Biochemist: The target is 4a-hydroxytetrahydrobiopterin dehydratase from Saccharomycetales incertae sedis.

Target sequence: MINKISKIPPIKLTSQQITGNLIGLRNWVCKDNNTSISKDFNFKNFEDTWSFLTKISMRSHLIGHHPTIVNTYNKVNLKLTTHDCNGLSDIDFKMAKKFDDYYKNYE

Starting antibody Fv, numbered sequentially along each chain: VH: EVQLVESGGGLVQPGRSLRLSCTTSGFTFNVFIISWFRQAPGKGLEWVGFIRMKADDNTAEYAAFVKGRFTISRDDSRSIAYLQMTSLKPEDTAVYYCSRMTMVFMKVDYWGQGTLVTVSS VL: DILMTQTPLSLSVTPGQPASISCKSSQSLADWIGFIYLYWYLQKPGQSPQLLIYEASDRASGVPERFSGSGSGTDFTLKIRRVEAEDVGVYYCMQTKQTPFTFGQGTKVEIK

Backbone model:
């Protein structure tokens, strides 16, 4: 059973807001005409990769906000967007930061 | 390199007005919130207020003790923020700092060197 | 308003020894996503504050590894593994979860 917290509907960020918030992230880039952000992650081995993906999956489920995940062996691409606003919201940036925090243990 | 430089401080009598400037360089000014802080001599740090970006209609918020007397503004074309102080009191004596802040993370990462405002007879 | 309480207010430390500073907030500094709005600053004598730790535990660029931050909710700690002479000054915690932004009282760190 999913335990989701009621939340305020997301508000689409402007290009100005997106630019300012990307400065605070490492190696996340805009995609899809500024409607998503994406980052590539590399790992030592598959065990570390799947450990990371497990953390990502649990956090995404808890928040109710899921990235697109593409994985091959020790490489992961994560893409975040907010479908409800057809663009980027504060949730995307905060989730990106959290994923970066998880990744610090594998660098 | 990111720089913020405050100017306009000095000695002023109670009841008078003073405008501080925060001149910035080395970053894209118009995508950051600008926040003002102060520190009375020998005392701790205190938040004064901030001004948001044009995307948020340049709205400002202030600490309760300065609301109504101080106004923060910004000029994105010149990359300068201002703190207009009126009805100054001796308890406003402090070093005033400007800093930059991000919207979503609310991170205050760079501070200026400060400008001293002394309010006394 | 969120009250921030630092302890101790003063530390005298032998060079090379560890130091630990506590910061306690009157309410949680996490939002519903779990993002933590807690920051640590060092103000060296005669200087403006400089960011040491952001988001409770991340070192700012150029900050030595001997500095570490930890904690969640309402209880936060800054540690200096081996204090050096250049670490003297006043350390402040600050919250930006809500306005007014508030600081701890400061912890003065001195070398004895």
């Amino acid at each position: 059973m999913i335990n989701k917290i009621s939340k305020i509907p997301p508000i689409k960020l402007t290009s100005q807001q997106i630019t300012g918030n990307l400065i605070g992230l490492r190696n996340w880039v805009c995609k899809d005409n500024n409607t998503s952000i994406s980052k590539d992650f590399n790992f030592k081995n598959f065990e570390d990769t799947w450990s990371f993906l497990t953390k990502i999956s649990m956090r995404s489920h808890l928040i109710g906000h899921h990235p697109t995940i593409v994985n091959t062996y020790n490489k992961v691409n994560l893409k975040l967007t907010t479908h409800d606003c057809n663009g980027l919201s504060d949730i995307d940036f905060k989730m990106a930061k959290k994923f970066d925090d998880y990744y610090k243990n594998y660098e | 390199e990111v720089q913020l430089v405050e100017s306009g401080g000095g000695l002023v009598q109670p009841g008078r007005s003073l405008r501080l400037s925060c001149t910035t360089s080395g970053f894209t000014f118009n995508v950051f919130i600008i926040s003002w802080f102060r520190q009375a001599p020998g005392k701790g740090l205190e938040w004064v207020g901030f001004i948001r970006m044009k995307a948020d209609d340049n709205t400002a918020e202030y600490a309760a003790f300065v609301k109504g007397r101080f106004t923060i503004s910004r000029d994105d074309s010149r990359s300068i923020a201002y703190l207009q102080m009126t009805s100054l009191k001796p308890e406003d004596t402090a070093v005033y700092y400007c800093s930059r802040m991000t919207m979503v993370f609310m991170k205050v990462d760079y501070w200026g060197q400060g400008t001293l405002v002394t309010v006394s007879s | 308003d969120i009250l921030m309480t630092q302890t101790p207010l003063s530390l005298s430390v032998t060079p090379g020894q560890p130091a630990s500073i506590s910061c306690k907030s009157s309410q949680s500094l996490a939002d519903w996503i779990g993002f933590i709005y807690l920051y640590w600053y060092l103000q060296k004598p005669g200087q403006s504050p400089q960011l040491l730790i952001y988001e409770a535990s991340d070192r700012a660029s150029g900050v030595p590894e001997r500095f570490s931050g930890s904690g969640s909710g309402t209880d936060f700690t800054l540690k200096i593994r081996r204090v050096e002479a250049e670490d003297v000054g006043v350390y402040y915690c600050m919250q930006t979860k809500q306005t007014p932004f508030t600081f701890g009282q400061g912890t003065k760190v001195e070398i004895k």

Structural biologist: Every structure and effect here comes from comparing computed models of the interface, not from measurement.

Biochemist: Is predicted binding preserved in the H:R100E + L:F35Y + L:D58N design?

Structural biologist: No, it's reduced, so the starting design remains our template, the best so far. I'll prefix heavy- and light-chain residues with H: and L:, leaving target residues bare. L:Asp58 in CDR-L2 forms salt bridges with Lys97 and Lys104, while neutral asparagine only grazes Lys97 and Asp101. That may be the cost, though the substitutions aren't separated. H:100 has no steady target contact either way, and both rings at L:35 rest on Lys94.

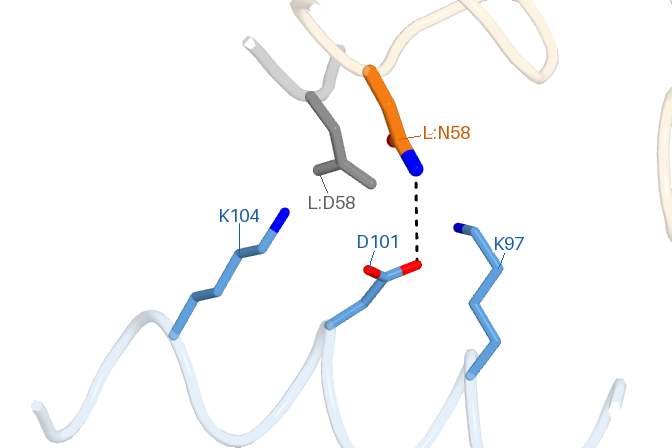
L:D58N beside Lys97, Asp101 and Lys104, with the old side chain gray, the new one orange and target residues blue. These views use one predicted model apiece and draw its polar contacts as dashes; the text follows the consensus of the predictions, so the two can differ.

Biochemist: Is H:N30Q + H:V31L predicted to be better, worse or the same as the template?

Structural biologist: About the same, so the template stays. In CDR-H1, leucine covers Gln16, Thr19 and Gly20 just as valine does. The backbone hydrogen bonds from H:30 and H:Ala55 to Gln16 disappear, with little net effect.

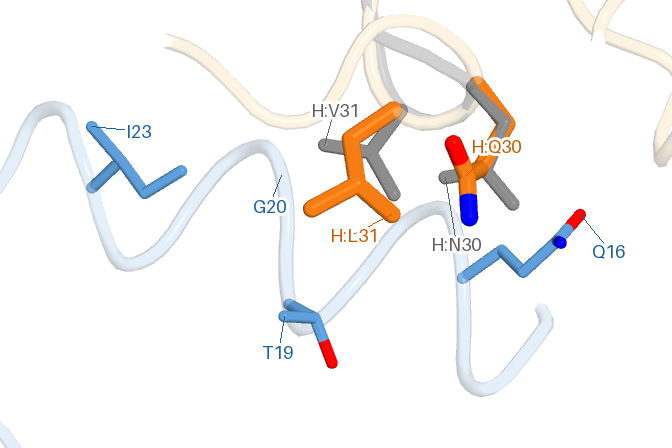
H:N30Q + H:V31L with Gln16, Thr19, Gly20 and Ile23.

Biochemist: If we make H:M53L, do we lose predicted affinity?

Structural biologist: No, we gain it, and this becomes the template. H:Met53 in CDR-H2 hardly reaches Gln16 and Gln17, whereas leucine packs against both. Its branched, less flexible side chain probably sits better on the aliphatic stems of these helical glutamines.

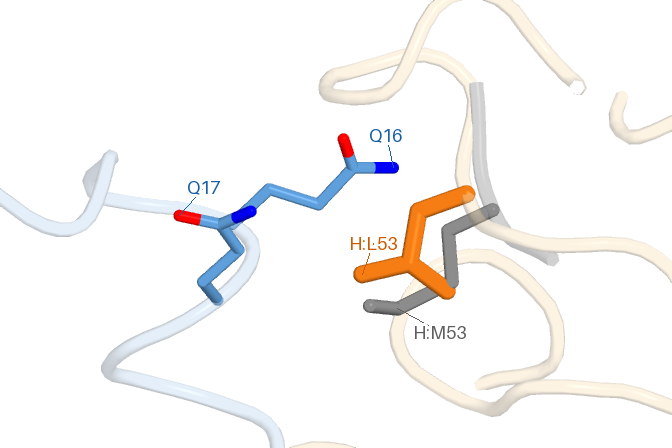
H:M53L next to Gln16 and Gln17.

Biochemist: Is H:M103S + L:L38M an upgrade?

Structural biologist: Yes, a predicted upgrade, and both carry forward. In CDR-H3, H:Met103 lies against Gln17, while serine instead hydrogen-bonds to Asn21. A small hydroxyl plausibly suits that amide, even though L:Trp32 loses Ile5 and L:Ile33 loses Ile63. L:38 makes no steady target contact, but I can't exclude an indirect contribution.

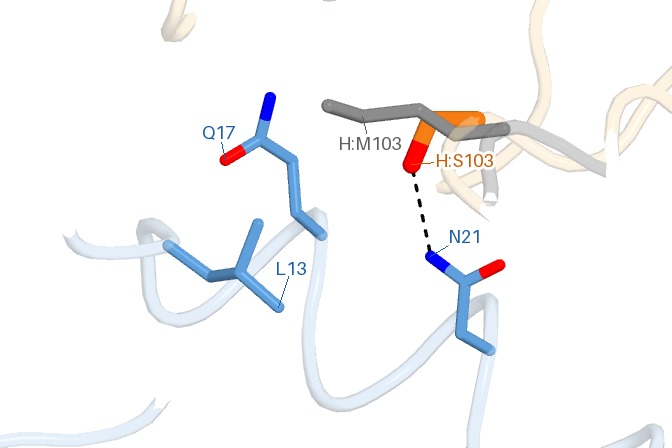
H:M103S with Leu13, Gln17 and Asn21.

Biochemist: Does H:I33Y + L:G34E preserve binding?

Structural biologist: It's preserved and improved in the prediction, so both join the template. L:Gly34 in CDR-L1 scarcely meets Arg59, while glutamate lies along it and forms a salt bridge, the likeliest source of the gain. H:Tyr33 only brushes Gln17, where isoleucine had no steady contact. Meanwhile, L:Ile33 trades Ile91 for Ile63, and H:Asp56 loses its hydrogen bond to Gln17.

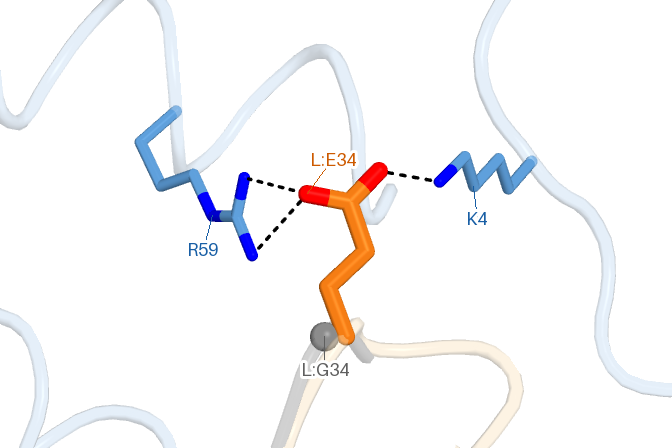
L:G34E with Lys4 and Arg59.

Biochemist: How does H:F32D + H:L53I + L:Y37M compare with the template?

Structural biologist: It's predicted to be far worse, and we drop it. Aspartate gives up the hydrophobic contact of H:Phe32 with Ile23, isoleucine at H:53 keeps Gln16 but misses Gln17, and methionine can't replace the hydrogen bond from L:Tyr37 to Lys94. H:Phe105 also leaves Leu25. Any of these could matter.

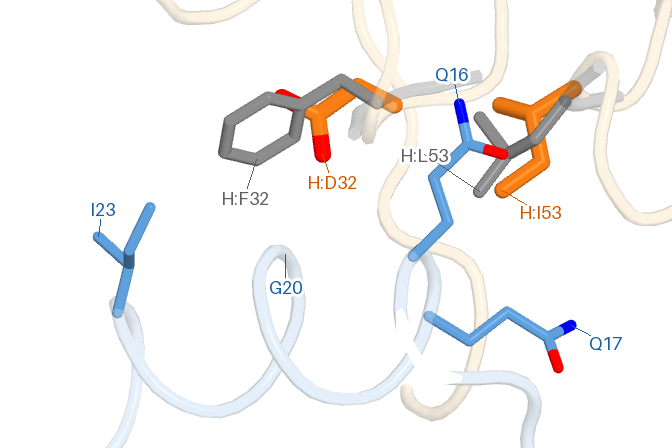
H:L53I and H:F32D with Gln16, Gln17, Gly20 and Ile23.

Biochemist: Do we lose affinity with H:L53D + L:F35Y?

Structural biologist: Yes, predicted affinity falls sharply, so the template stands. Short, charged aspartate abandons leucine's packing and only skims Gln17, though H:Asp56 regains its hydrogen bond there. L:Tyr35 keeps the Lys94 contact, and L:Glu55 comes close to the like-charged Asp101. I suspect mainly the lost leucine.

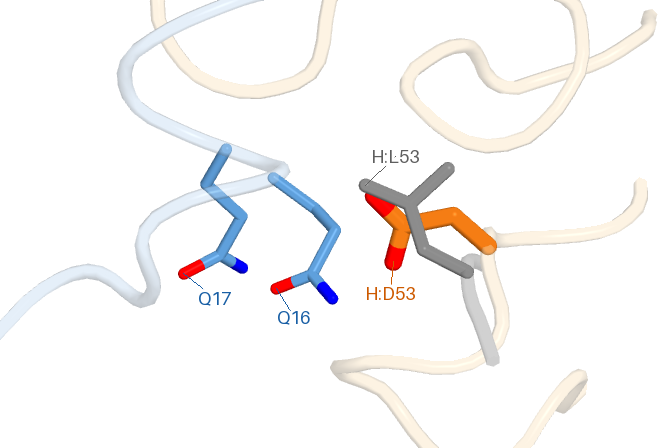
H:L53D beside Gln16 and Gln17.

Biochemist: Would H:N30Y + H:L53T + H:V104W be an upgrade?

Structural biologist: No, a large predicted downgrade, which we discard. The complex has no reliable placement, so I can't describe new contacts. In the template, H:Val104 nestles among Leu13, Asn21, Asp90 and Lys94, with a backbone hydrogen bond to Asn21. Tryptophan may be too bulky there, but the residues contacting Gln16 at H:30 and H:53 change too.

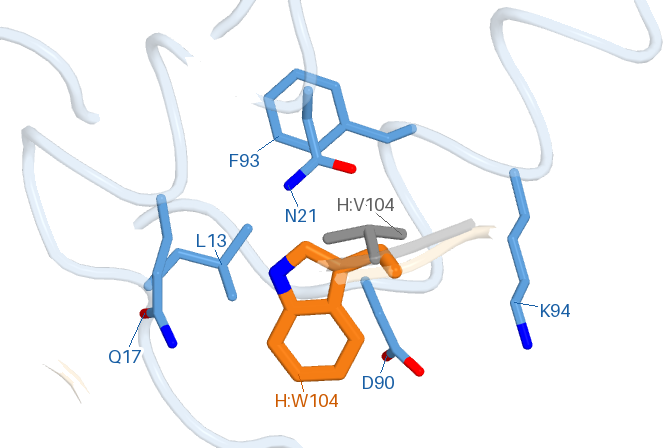
H:V104W with Leu13, Gln17, Asn21, Asp90, Phe93 and Lys94.

Biochemist: Is binding preserved with H:D56L + H:S103L + L:D31N?

Structural biologist: No, it's greatly reduced in the model, and none is kept. Both leucines add packing, H:56 on Gln17 and H:103 on Gln17, Gly20 and Asn21. But the serine's hydrogen bond to Asn21 goes, as does the salt bridge from L:Asp31 to Lys94. H:Phe105 and L:Phe35 also lose Lys94, and H:Val104 loses Leu13. The added hydrophobic surface apparently can't compensate.

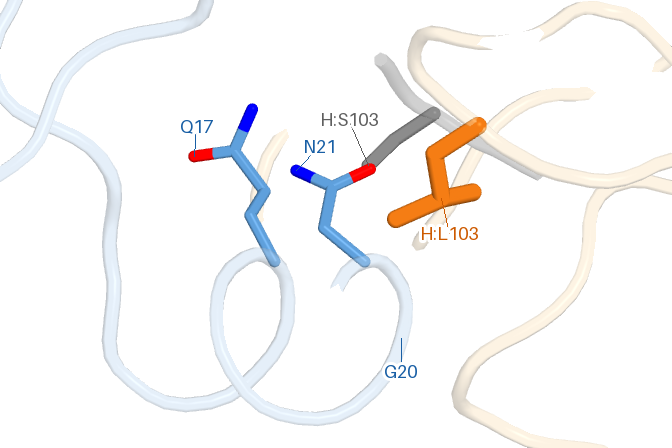
H:S103L with Gln17, Gly20 and Asn21.

Biochemist: Is H:V31T + H:A55Q better, worse or the same?

Structural biologist: Worse, by prediction, so the template is unchanged. Threonine retains Gln16 and Thr19 but not Gly20. Glutamine at H:55 hydrogen-bonds to both Thr14 and Gln16, where alanine had a backbone bond to Gln16 alone. However, H:Leu53 comes off both glutamines and H:Asn30 loses its backbone bond, so the new bonds may come at the neighbors' expense.

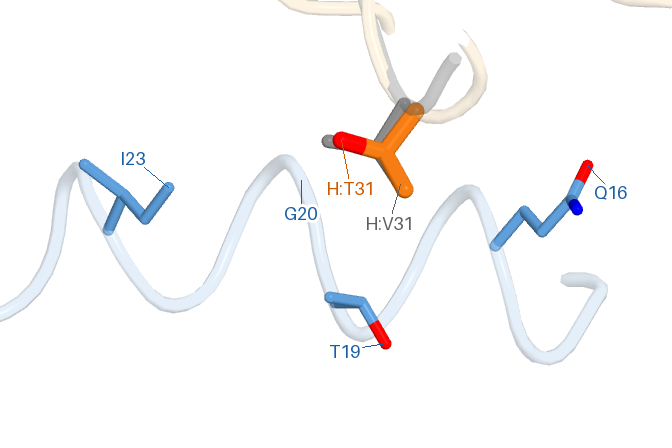
H:V31T with Gln16, Thr19, Gly20 and Ile23.

Biochemist: If we make H:L53V, does affinity fall?

Structural biologist: Yes, steeply in the prediction, so leucine stays. Valine is a carbon shorter and branches nearer the backbone, and it holds Gln16 but loses Gln17. New contacts of H:Ala55 with Gln16 and L:Glu34 with Lys4 don't rescue it. This lone substitution suggests that H:53 needs shape and reach as well as hydrophobicity.

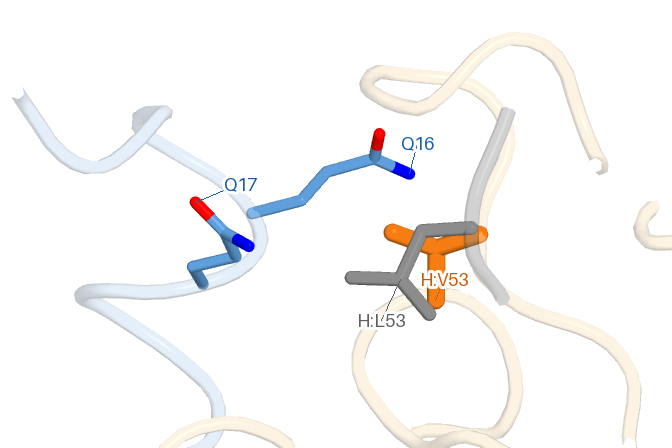
H:L53V next to Gln16 and Gln17.

Biochemist: Is L:W32L an upgrade?

Structural biologist: No, more of a predicted sidegrade, and we keep tryptophan. Its ring in CDR-L1 lies on Ile63 and Ile91, while leucine meets Ile8 instead. One hydrophobic contact seems able to stand in for another here.

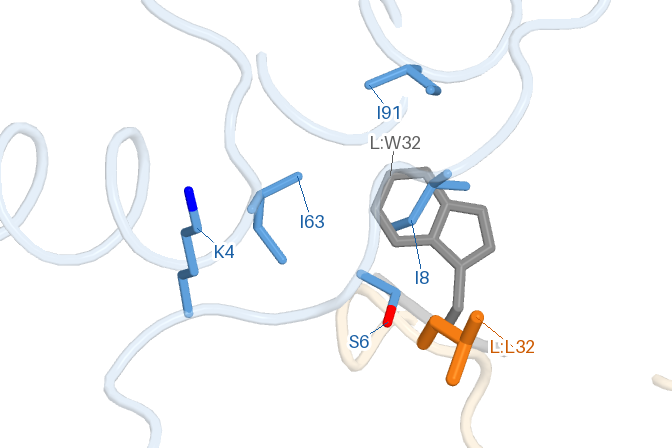
L:W32L with Lys4, Ser6, Ile8, Ile63 and Ile91.

Biochemist: Is binding preserved in the H:F105Y + L:D58N design?

Structural biologist: Yes, essentially preserved in the model, though the template stays. Like phenylalanine, tyrosine packs against Phe93, Lys94 and Lys97. It loses Leu25 but hydrogen-bonds to the Phe93 backbone. L:Asn58 exchanges the salt bridges for a hydrogen bond to Lys104 and removes a negative charge near Asp101, while L:Glu55 settles on Lys97. So those bridges look dispensable in this combination.

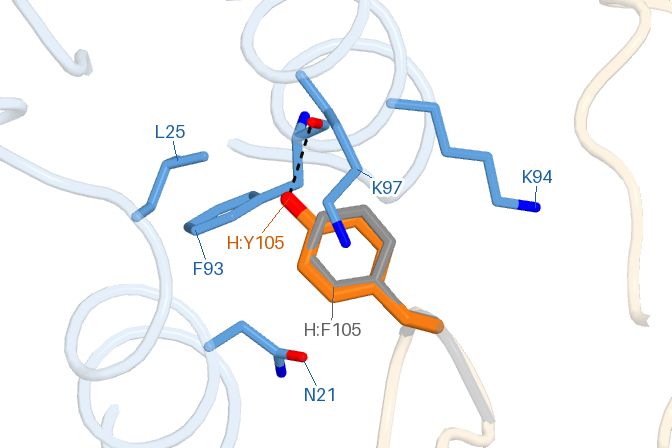
H:F105Y with Asn21, Leu25, Phe93, Lys94 and Lys97.

Biochemist: Is H:F32W + H:L53Y + H:F105M better, worse or the same as the template?

Structural biologist: Much worse, as predicted, and we leave it behind. Tryptophan still meets Ile23, and tyrosine still covers Gln16 and Gln17, so touching both glutamines is no guarantee. Methionine at H:105 retains Leu25 and Phe93 but loses Lys94 and Lys97. A flat ring may suit those lysine stems better, though the larger rings at H:32 and H:53 could also be responsible.

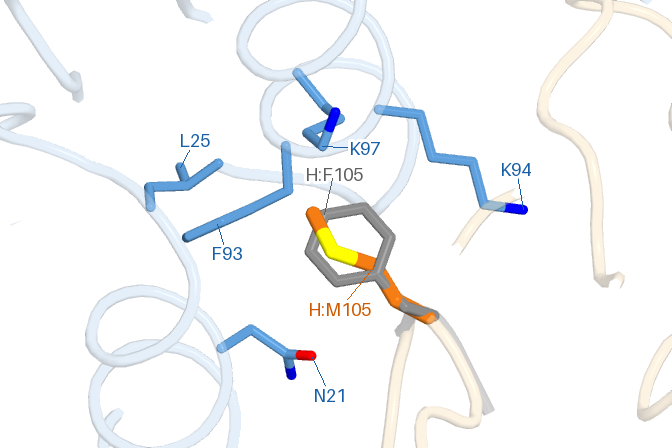
H:F105M with Asn21, Leu25, Phe93, Lys94 and Lys97.

Biochemist: Does H:N30D + H:F32N + H:D56W cost us affinity?

Structural biologist: Yes, predicted affinity drops heavily, so we keep the template. The modelled arrangement is too uncertain to read contacts from. Polar asparagine replaces the ring that covers Ile23, H:30 gains a charge beside Gln16, and a bulky indole replaces an aspartate that only grazes Gln17. I can't apportion the loss.

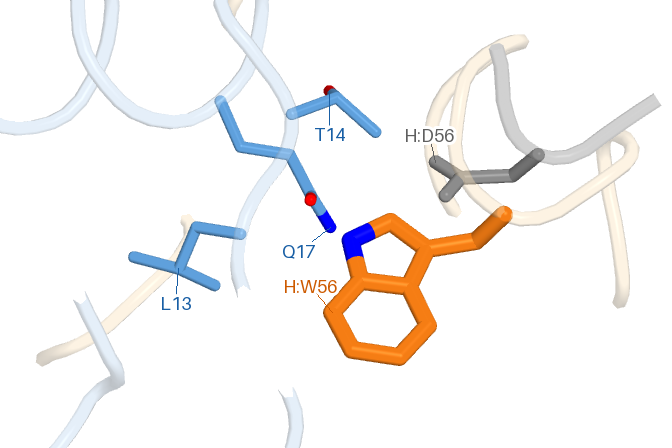
H:D56W with Leu13, Thr14 and Gln17.

Biochemist: Is H:V104M + L:I33R an upgrade?

Structural biologist: No, a major predicted downgrade, again without a trustworthy pose, and neither is kept. In the template, L:Ile33 packs against Ile63 and Lys94 and makes a backbone hydrogen bond to Arg59, so arginine would bring positive charge near two basic residues. Methionine may also overfill the space valine occupies. Both explanations are conjecture.

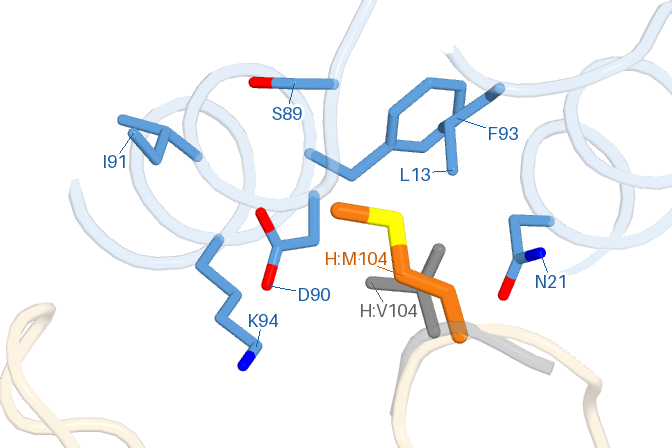
H:V104M laid onto the template's pose, with Leu13, Asn21, Ser89, Asp90, Ile91, Phe93 and Lys94.

Biochemist: Is binding preserved with H:N30R + H:L53G?

Structural biologist: No, the prediction is much weaker, and the template holds. Arginine leans on Gln16 in place of asparagine's backbone hydrogen bond, and glycine has no side chain to cover the glutamines. H:Ala55 picks up Gln17 but loses its bond to Gln16, and H:Val31 loses Thr19. Removing leucine is a plausible cause, given the valine result.

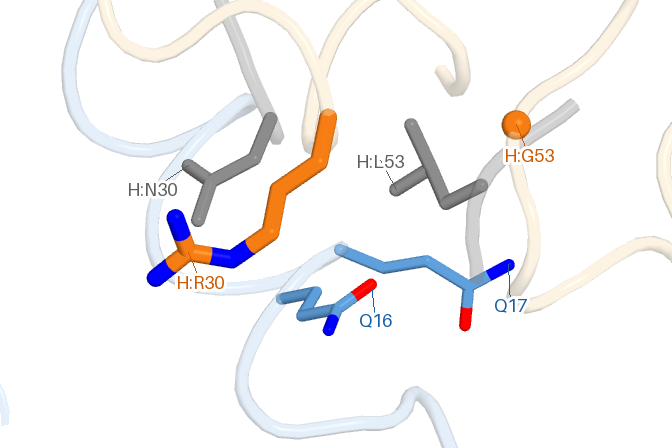
H:N30R + H:L53G beside Gln16 and Gln17.

Biochemist: Is H:V31A + H:T102S + H:K107R better, worse or the same?

Structural biologist: Better in the prediction, and all three are kept. Arginine at H:107 in CDR-H3 hydrogen-bonds to the Gly24 backbone, where lysine had no steady contact. Alanine keeps Gln16 and Thr19, while H:Phe32 takes over Gly20. H:102 only brushes Asn21 either way, but H:Ser103 adds a backbone bond to it, and H:Phe105 gains Gly24 while losing Lys97. The loops may sit more snugly on this helix, though no single substitution can take the credit.

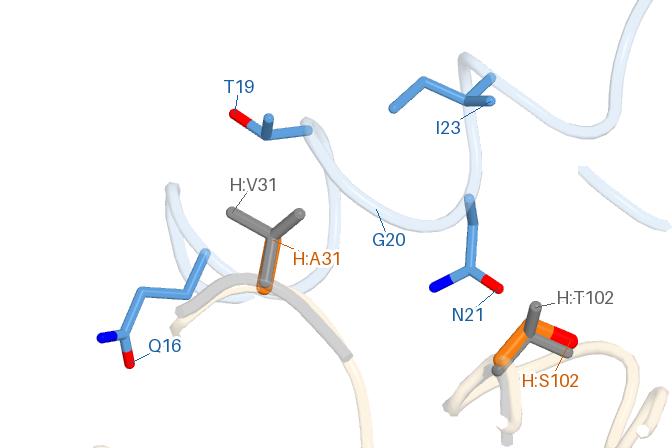
H:V31A and H:T102S with Gln16, Thr19, Gly20, Asn21 and Ile23.

Biochemist: Which design is best overall?

Structural biologist: That last one, which has a confidently modelled interface and is predicted to bind far better than the start. It carries H:V31A + H:I33Y + H:M53L + H:T102S + H:M103S + H:K107R + L:G34E + L:L38M.

Final sequences: VH: EVQLVESGGGLVQPGRSLRLSCTTSGFTFNAFYISWFRQAPGKGLEWVGFIRLKADDNTAEYAAFVKGRFTISRDDSRSIAYLQMTSLKPEDTAVYYCSRMSSVFMRVDYWGQGTLVTVSS VL: DILMTQTPLSLSVTPGQPASISCKSSQSLADWIEFIYMYWYLQKPGQSPQLLIYEASDRASGVPERFSGSGSGTDFTLKIRRVEAEDVGVYYCMQTKQTPFTFGQGTKVEIK

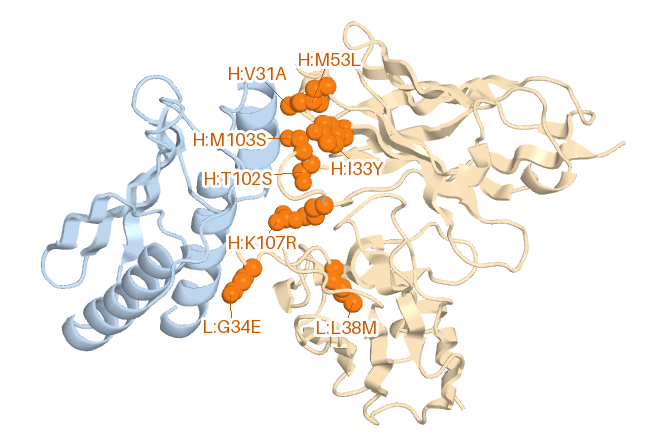
The whole final complex, with the target pale blue, the binder pale orange and side chains that differ from the start as orange spheres.

Biochemist: So what does this target want from a binder?

Structural biologist: Along the helix from Gln16 to Gly24, the predictions favor close packing with a few hydrogen bonds. The clearest case is leucine at H:53 against Gln16 and Gln17, since it beats methionine and valine in single substitutions. The best design also has phenylalanine at H:32 over Ile23, serine at H:103 bonded to Asn21 and arginine at H:107 reaching the Gly24 backbone. In the middle, the models favor compact valine at H:104 and an aromatic ring at H:105 against Phe93 and Lys94.

On the light chain, they favor acidic partners for the target's basic residues, with L:Asp31 at Lys94 and L:Glu34 at Arg59 and Lys4. L:Tyr37 also hydrogen-bonds to Lys94, and hydrophobic side chains at L:32 and L:33 cover Ile63 and Ile91. L:32 tolerates leucine, and the charge at L:58 seems negotiable.

The predictions argue against shortening H:Leu53. More tentatively, because these changes come in combinations, avoid polar residues at H:32, larger ones at H:104, positive charge at L:33 and removing the polar partners of Lys94.